Predicted effects of mutations in a minibinder against Taylorella cytochrome c

The target was cytochrome c from Taylorella, in a sequence that may be one domain of the protein.

Target sequence: MKLLKTIFVATCMISAVAVQAHDKAEPTPAEKAVKYRQSAKTVMATHFGILGGLLKAEKFDEEATEKQAEIIAVVARLPWSHFGPGTEGGNAKPEVWTNVAKFEENRDLLLKSVDDLEDAEELEEFKKAFAGMGDACKKCHTEFRVKK

Starting binder sequence (88 residues): NREERRRRAARRRQGMSPEEQILDELEEAEEEAEEEGIDLRDFYREQGEFMMELFDDEDPEAEARLASATTEEEARAAFIEFQTSMSL

Backbone model:
Amino acid sequence: MKLLKTIFVATCMISAVAVQAHDKAEPTPAEKAVKYRQSAKTVMATHFGILGGLLKAEKFDEEATEKQAEIIAVVARLPWSHFGPGTEGGNAKPEVWTNVAKFEENRDLLLKSVDDLEDAEELEEFKKAFAGMGDACKKCHTEFRVKK
Amino acid sequence: NREERRRRAARRRQGMSPEEQILDELEEAEEEAEEEGIDLRDFYREQGEFMMELFDDEDPEAEARLASATTEEEARAAFIEFQTSMSL
Repeated sequence: MKLLKTIFVATCMISAVAVQAHDKAEPTPAEKAVKYRQSAKTVMATHFGILGGLLKAEKFDEEATEKQAEIIAVVARLPWSHFGPGTEGGNAKPEVWTNVAKFEENRDLLLKSVDDLEDAEELEEFKKAFAGMGDACKKCHTEFRVKK
Repeated sequence: NREERRRRAARRRQGMSPEEQILDELEEAEEEAEEEGIDLRDFYREQGEFMMELFDDEDPEAEARLASATTEEEARAAFIEFQTSMSL
């Protein structure tokens, strides 16, 4: 069952009468970019958590671990083309667009950790790549995320 | 091997929009948890706690919503809202 799609559709259906009474504004290109990159991050975070559990388990499940690494490698590469000029918003500090060199340095650090995860062949390599990826996520968030 | 993993991921995602790929992967993770007998409310609460520990960032409102969810739908919504707030 497609639980996420079902919930999203059900939420929209609950509001159907109100929506029919008034057209909603089309999201701007910036709003679409924010939605895209935040959605990709949510999926990445979910699979990163699953990977973390696999690496902590008493028995190393190599096949499941490689599956998660595959998924993370695809999803971790999706957000970056949605940080271009004109995509300001979400929870990103303005420095993402005013200090592009520093932002790209952090992006490259994460992408290097993704390469390390893809290259891993044994448990200790997966653990090292996992820790490096966590550190890269934290570093970028510390520097560029607007905190509530 | 790594090259084979990369080719399989590309084939799996052929024909899907980026948004569709994201939703498909989240649904797959939920199905895996359910197959193992894991309650999705516990799944999303634990994922949220893990992410808070990883970033050394506390979010009491998100923690409360994750802990108080009474349905799977509430837990998923709480997790998505939390991840959105953590995302650039």

Structures and effects alike were computed from modelled interfaces, and none was measured by experiment.

1. The first variant paired E30I with S85Q, and the comment attached to it is that the pair was predicted to hurt binding relative to the starting design, which remained the running best. E30, in binder helix 2, had no steady target contact. S85, in helix 5, made a hydrogen bond from its backbone to target N91. The model of the variant gave no reliable placement of the binder, so neither new side chain could be assigned a contact. The loss cannot be divided between the two mutations.

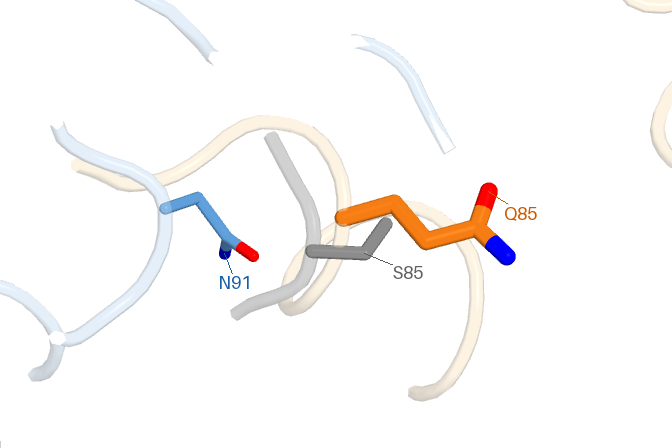
Close-up of S85Q near target N91, with the old side chain in gray, the new one in orange and the target's residues in blue. Dashes in these pictures mark polar contacts in a single prediction; some don't hold up in repeat predictions, and the text doesn't count them.

2. Grafting L88Y onto the running best was predicted to loosen its grip on the target, and the mutation was not kept. L88 is the last binder residue. Its side chain packed on target F83, A92 and R145, while its backbone hydrogen-bonded to target R37, N91 and A92. With tyrosine the binder could not be placed with confidence, and these contacts could not be confirmed. A plausible inference is that the added hydroxyl suited this largely nonpolar contact poorly.

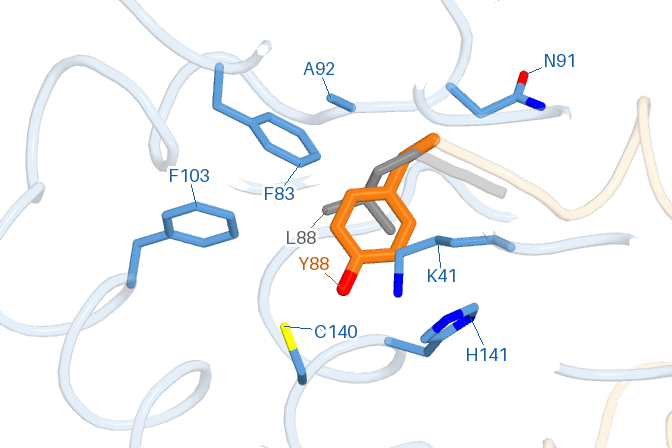
Close-up of L88Y, with target residues K41, F83, N91, A92, F103, C140 and H141 drawn.

3. For binding to the target, E73M together with R76F was predicted to be detrimental, and the running best stood. Both positions are in binder helix 5, and neither E73 nor R76 had a steady target contact. The substitutions replaced two charged side chains with hydrophobic ones, and the modelled complex no longer had a dependable arrangement. With no contacts before and none assignable after, the interface does not explain the result.

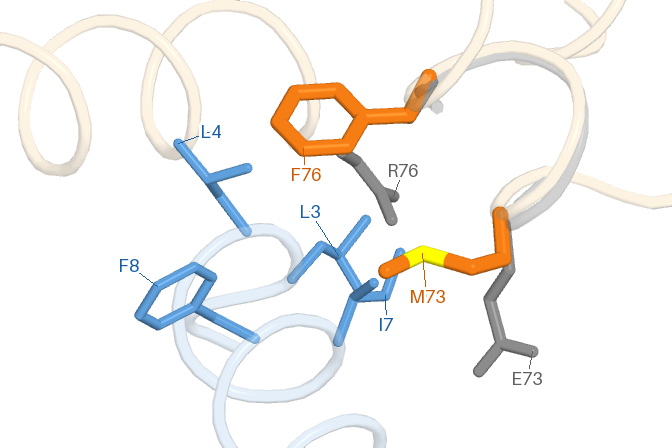
Close-up of R76F and E73M, with the variant laid onto the earlier design's pose and target residues L3, L4, I7 and F8 drawn.

4. The summary for L88F was a neutral change in predicted binding, so leucine was retained. F88 kept the backbone hydrogen bond to target R37 and the packing on F83, A92 and R145. Its larger ring also reached target N91, F103, C140, H141 and F144. The backbone bonds that L88 had made to target N91 and A92 were no longer seen. The wider packing may have offset that loss.

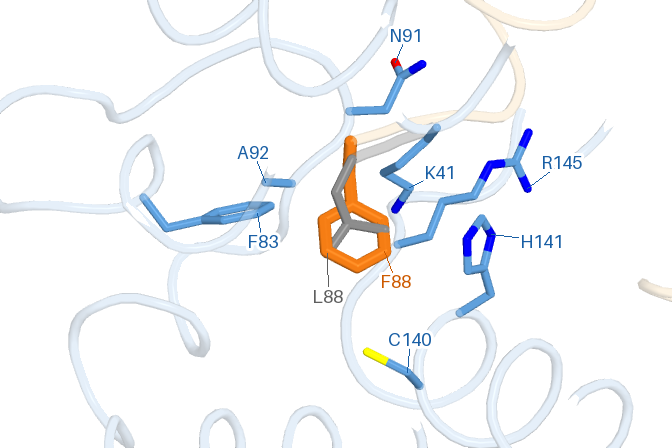
Close-up of L88F, with target residues K41, F83, N91, A92, C140, H141 and R145 drawn.

5. The comment attached to F55Y with D57E is that the pair was predicted to help binding, and both mutations were carried forward. Y55, in binder helix 3, packed on target C137, K138 and H141, just as F55 had. In the loop that follows, D57 had formed salt bridges with target R145 and K147, whereas E57 kept only the one with R145. Binder M86 gained packing on target H141. The listed contacts do not clearly account for the gain, and the two mutations were not separated.

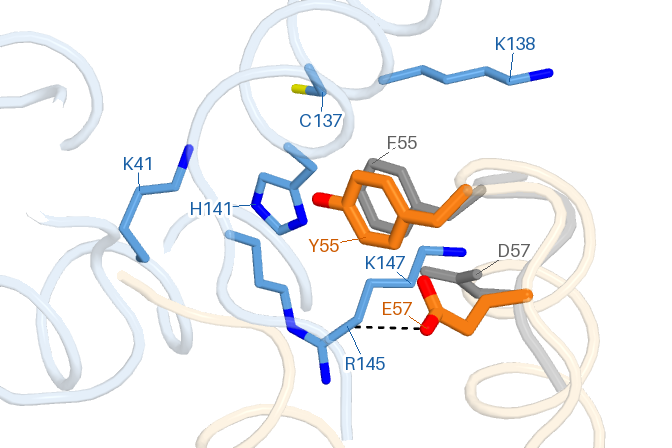
Close-up of F55Y and D57E, with target residues K41, C137, K138, H141, R145 and K147 drawn.

6. Grafting Q83N and M86T onto the running best was predicted to loosen its grip on the target, and neither was adopted. Both positions are in binder helix 5. N83 still packed on target T42 and added side-chain hydrogen bonds to T42 and to the backbone of Q38. M86 had packed on target H141 and R145, whereas T86 offered only a backbone hydrogen bond to H141. The backbone bond from binder S85 to target R145 also disappeared. The new polar contacts may not have repaid the lost methionine packing.

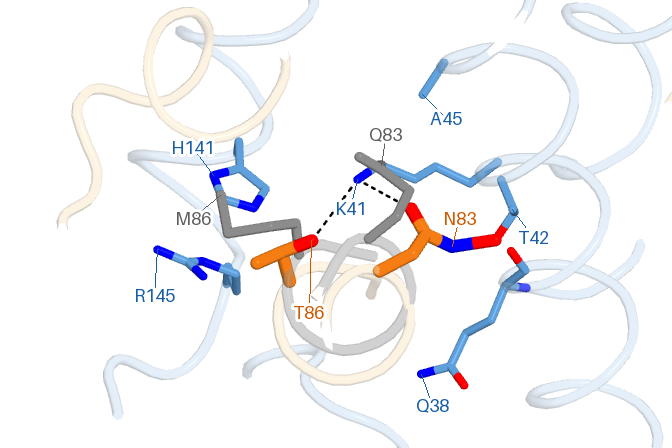
Close-up of Q83N and M86T, with target residues Q38, K41, T42, A45, H141 and R145 drawn.

7. For binding to the target, L54Y combined with T84E was predicted to be detrimental, and the running best was unchanged. L54, in binder helix 3, had packed on target F48 and G134, but Y54 kept only G134. In helix 5, E84 gained a salt bridge with target K35 and preserved the backbone bond to N91. Binder R2 and R6 formed new salt bridges with target D119 and E118, although R6 also lay near the like-charged R77. Binder S85 lost its backbone bond to R145, and M86 its packing on H141. The lost contacts probably outweighed the added charge pairs.

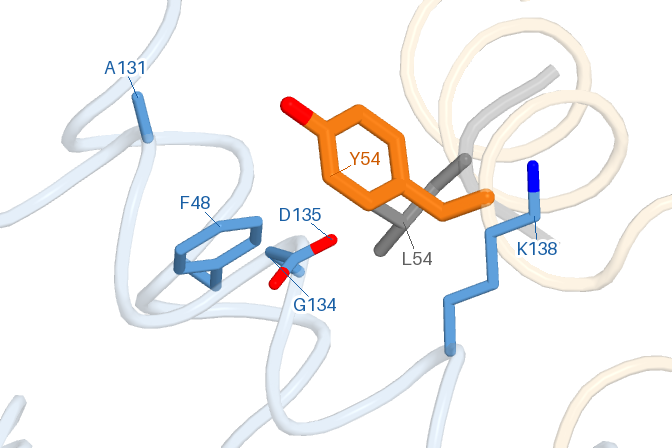
Close-up of L54Y, with target residues F48, A131, G134, D135 and K138 drawn.

8. The summary for L26P with E32R was a neutral change in predicted binding, and neither mutation was taken up. Both lie in binder helix 2. L26 had packed on target T46, while P26 packed on V43 instead. E32 had paired with target K67, and R32, now of the same charge as that lysine, made only slight contact with Q68. A new salt bridge between binder D56 and target K138 may have compensated for the lost one.

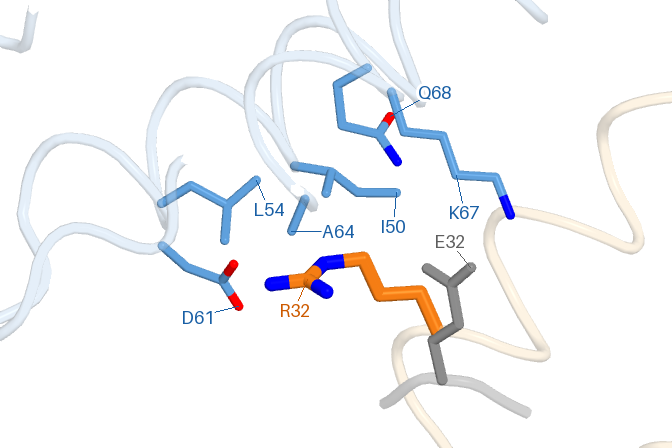
Close-up of E32R, with target residues I50, L54, D61, A64, K67 and Q68 drawn.

9. The comment attached to I22V is that it was predicted not to matter for binding, so isoleucine stayed. Both side chains, in binder helix 2, packed on target S39, T42 and V43. Valine is slightly smaller but equally nonpolar, which probably explains why so little changed.

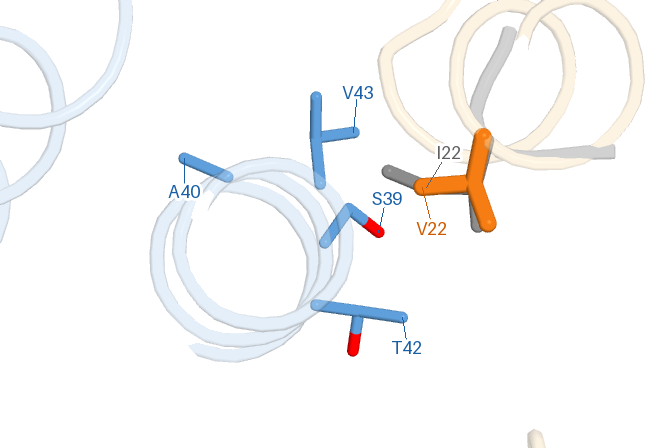
Close-up of I22V, with target residues S39, A40, T42 and V43 drawn.

10. Grafting E25L and D56P onto the running best was predicted to loosen its grip on the target, and both were dropped. E25, in binder helix 2, had packed on target V43. L25 packed on I71 and gained a backbone hydrogen bond to H47. D56, in a loop, had only a slight contact with target K138, and P56 had none that was steady. The whole binder moved: L26 lost its packing on target T46, the salt bridge to R145 passed from binder E57 to E58, and L88 gained packing on F103. That shift may have cost more than the new leucine contact returned.

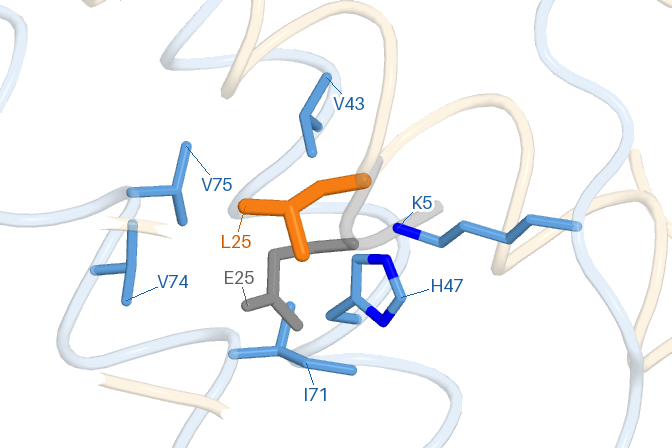
Close-up of E25L, with the old binder laid onto the new pose and target residues K5, V43, H47, I71, V74 and V75 drawn.

11. For binding to the target, Y55S was predicted to be detrimental, and tyrosine was kept. Y55 had packed on target C137, K138 and H141, whereas S55 made only slight contact with R145. Binder M86 also lost its packing on H141, and S85 its backbone bond to R145. Gains elsewhere, including a salt bridge from binder D56 to target K138, did not make up the difference. Serine is probably too small to fill the space left by an aromatic ring.

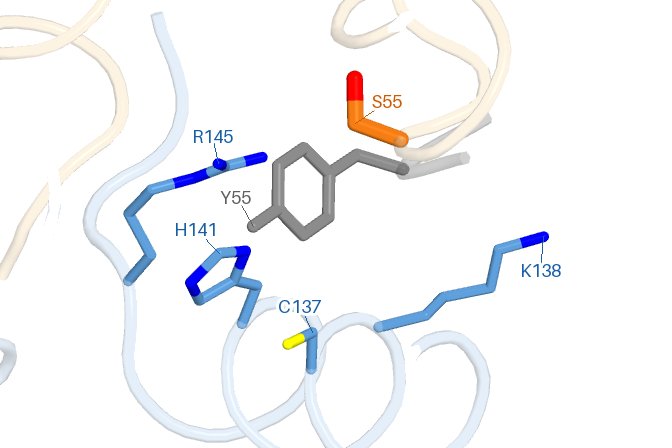
Close-up of Y55S, with target residues C137, K138, H141 and R145 drawn.

12. The summary for P18I was a neutral change in predicted binding, and proline remained. At this position in binder helix 2, both residues packed on target Y36. Binder E25 gained a hydrogen bond to target H47 and L88 gained packing on F103, with no clear predicted benefit. Y36 seems to accept either nonpolar side chain.

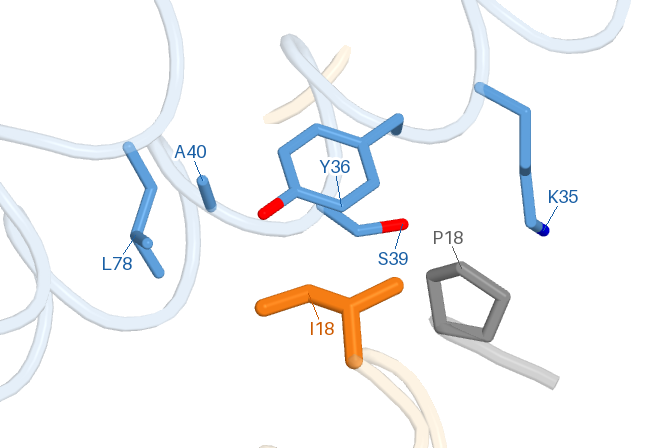
Close-up of P18I, with target residues K35, Y36, S39, A40 and L78 drawn.

13. The comment attached to F79Y with L88R is that the pair was predicted to hurt binding badly, and the running best was left as it was. F79, in binder helix 5, had made only slight contact with target T46. L88 had packed on target F83, A92, F144 and R145, besides its backbone bonds to R37, N91 and A92. The variant had no trustworthy placement on the target. Arginine at 88 would bring positive charge towards R145, a likely source of repulsion, but this pair alone does not assign the blame.

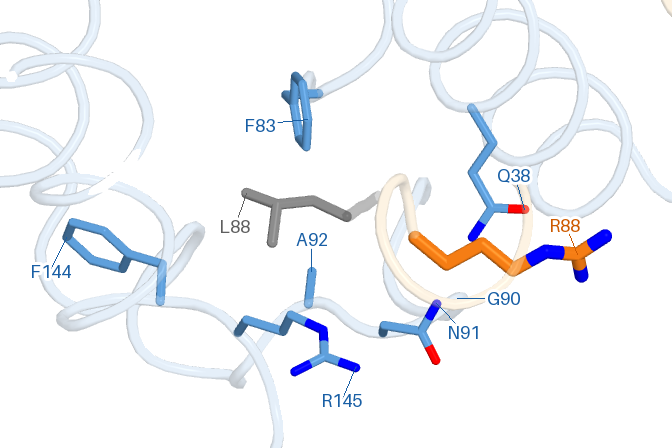
Close-up of L88R, with the variant laid onto the earlier design's pose and target residues Q38, F83, G90, N91, A92, F144 and R145 drawn.

14. Grafting L26A and E57Q onto the running best was predicted to loosen its grip on the target, and neither was retained. L26 had packed on target T46, and E57 had formed a salt bridge with R145. Alanine shortens the first side chain, and glutamine removes the charge from the second. The modelled binder did not settle into a clear position, so the share of each mutation is unknown.

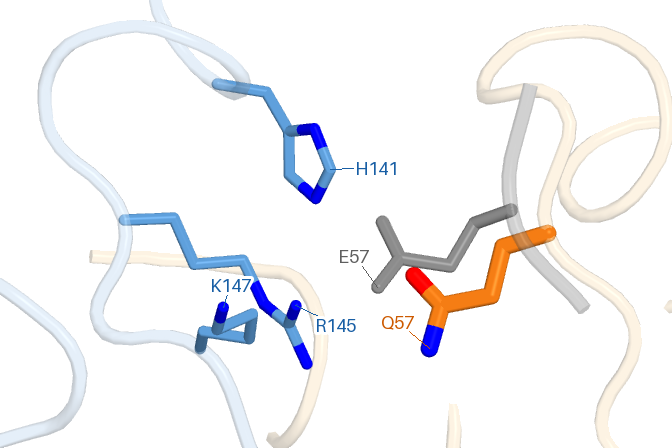
Close-up of E57Q, with target residues H141, R145 and K147 drawn.

15. For binding to the target, L88R by itself was predicted to be strongly detrimental, and leucine stayed in place. Once more no dependable placement emerged. Arginine at this position was therefore enough to produce a large predicted loss without F79Y. The likely reason is the exchange of a nonpolar side chain for a positive one beside target R145.

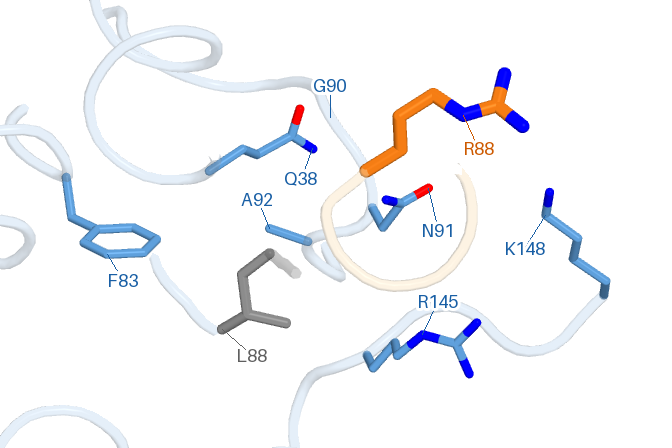
Close-up of L88R, with the variant laid onto the earlier design's pose and target residues Q38, F83, G90, N91, A92, R145 and K148 drawn.

16. The summary for I22F with L23E was an improvement in predicted binding, and both mutations entered the running best. I22 had packed on target S39, T42 and V43. F22 gave up T42 but reached Y36, A40 and L78 while keeping S39 and V43. Position 23, also in binder helix 2, had no steady target contact with either residue. Binder E57 gained a hydrogen bond to target H141, and L88 gained packing on F103. The broader reach of the aromatic ring may have helped, though L23E was not tested separately.

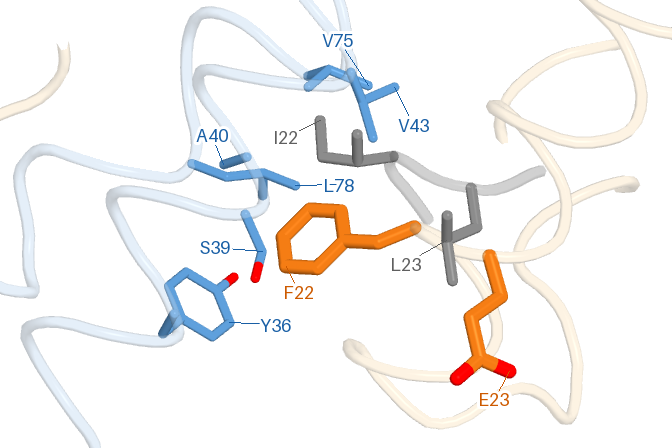
Close-up of I22F and L23E, with the old binder laid onto the new pose and target residues Y36, S39, A40, V43, V75 and L78 drawn.

17. The comment attached to F79Y is that it was predicted to help binding, and tyrosine joined the running best. F79 had made only slight contact with target T42 and T46, whereas Y79 formed a hydrogen bond to T46. Some contacts were lost elsewhere: binder E57 to target H141, Q83 to A45, and M86 to H141. The added hydroxyl probably suited the polar threonine better than a plain ring did.

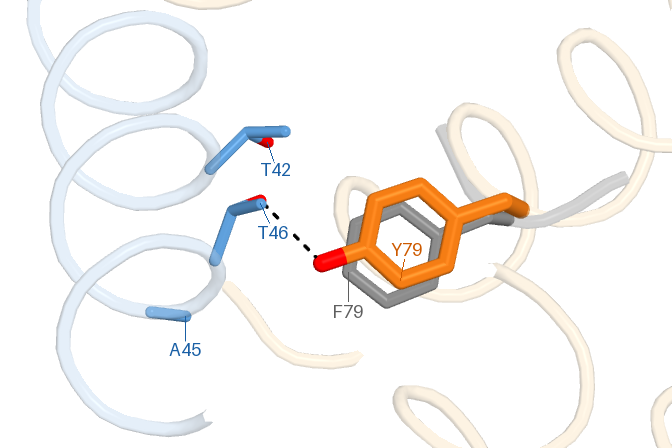
Close-up of F79Y, with target residues T42, A45 and T46 drawn.

18. Grafting R6W and E25Y onto the running best was predicted to improve its grip on the target, and both were carried forward. R6, in binder helix 1, had no steady contact, while W6 packed on target E63, A64 and K67. E25 had packed on target V43, and Y25 extended that packing to I71 and V75 while keeping the backbone bond to H47. Binder R2 gained salt bridges with target D61 and E63. Against this, binder E32 lost its salt bridge with K67, and R13 came near that like-charged lysine. Larger aromatic contact areas may explain the gain, but the two mutations were not separated.

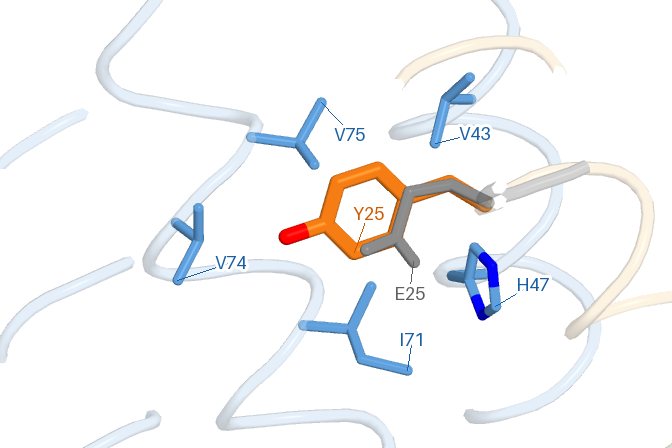
Close-up of E25Y, with target residues V43, H47, I71, V74 and V75 drawn.

19. For binding to the target, E32D with Q47R was predicted to be neutral, and neither was adopted. D32 formed a salt bridge with target K67, where E32 had made only slight contact with I50 and Q68. R47, in binder helix 3, kept the packing on target G49 and added a side-chain hydrogen bond to its backbone. However, binder R2 lost its salt bridge with E63, and W6 its packing on E63 and A64. The gains and losses may have cancelled.

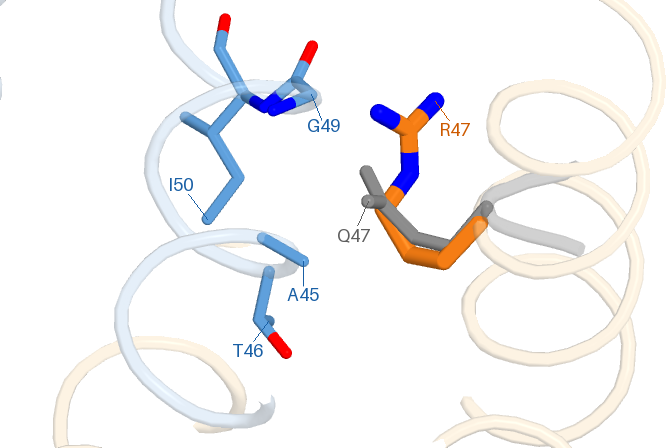
Close-up of Q47R, with target residues A45, T46, G49 and I50 drawn.

The best design overall was the variant from paragraph 18. It differed from the starting design by R6W, I22F, L23E, E25Y, F55Y, D57E and F79Y, and was predicted to bind far better.

Final binder sequence: NREERWRRAARRRQGMSPEEQFEDYLEEAEEEAEEEGIDLRDFYREQGEFMMELYDEEDPEAEARLASATTEEEARAAYIEFQTSMSL

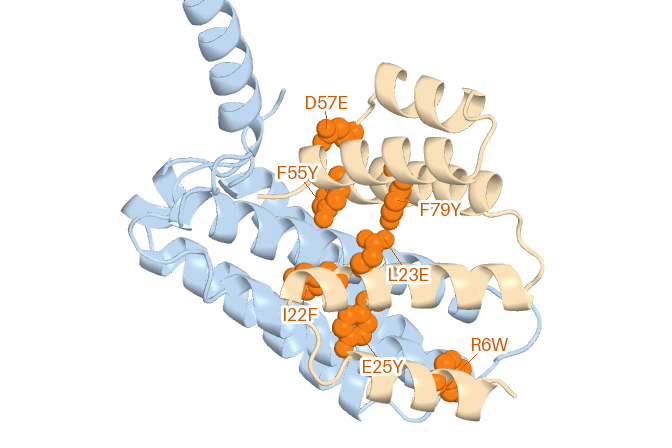
The whole final complex, with the target in pale blue, the binder in pale orange and the side chains that differ from the start as orange spheres.

What this target wants from a binder

The predictions favor a mostly nonpolar and aromatic binder face, with charge placed only where the target offers an opposite partner. The clearest requirement is at binder position 88, beside target F83, A92, F103, F144 and R145. Leucine or phenylalanine served there, tyrosine was worse, and arginine was far worse. At position 55, an aromatic ring should cover target C137, K138 and H141. Phenylalanine and tyrosine were both compatible with that packing, while serine lost it.

In binder helix 2, position 22 suits a nonpolar side chain against target S39 and V43. Valine matched isoleucine, and phenylalanine appeared in a better variant, though alongside L23E. Tyrosine at 25, facing target V43, I71 and V75, and tryptophan at 6, facing E63, A64 and K67, are favored only as a pair. Leucine at 25 accompanied a loss, but D56P was present too. Position 18 accepted proline or isoleucine against target Y36.

Tyrosine at 79 is supported by a variant of its own, with a hydrogen bond to target T46. An acidic residue at 57 suits the positive R145, although the loss seen with glutamine also involved L26A. The salt bridge from position 32 to K67 appears dispensable, since variants with and without it were predicted to bind about equally well, always with a second mutation present.

The main things to avoid are positive charge at 88 and a small polar residue at 55. More tentatively, the predictions also favor keeping leucine at 54 and methionine at 86, because the variants that replaced them were worse, each with another mutation alongside.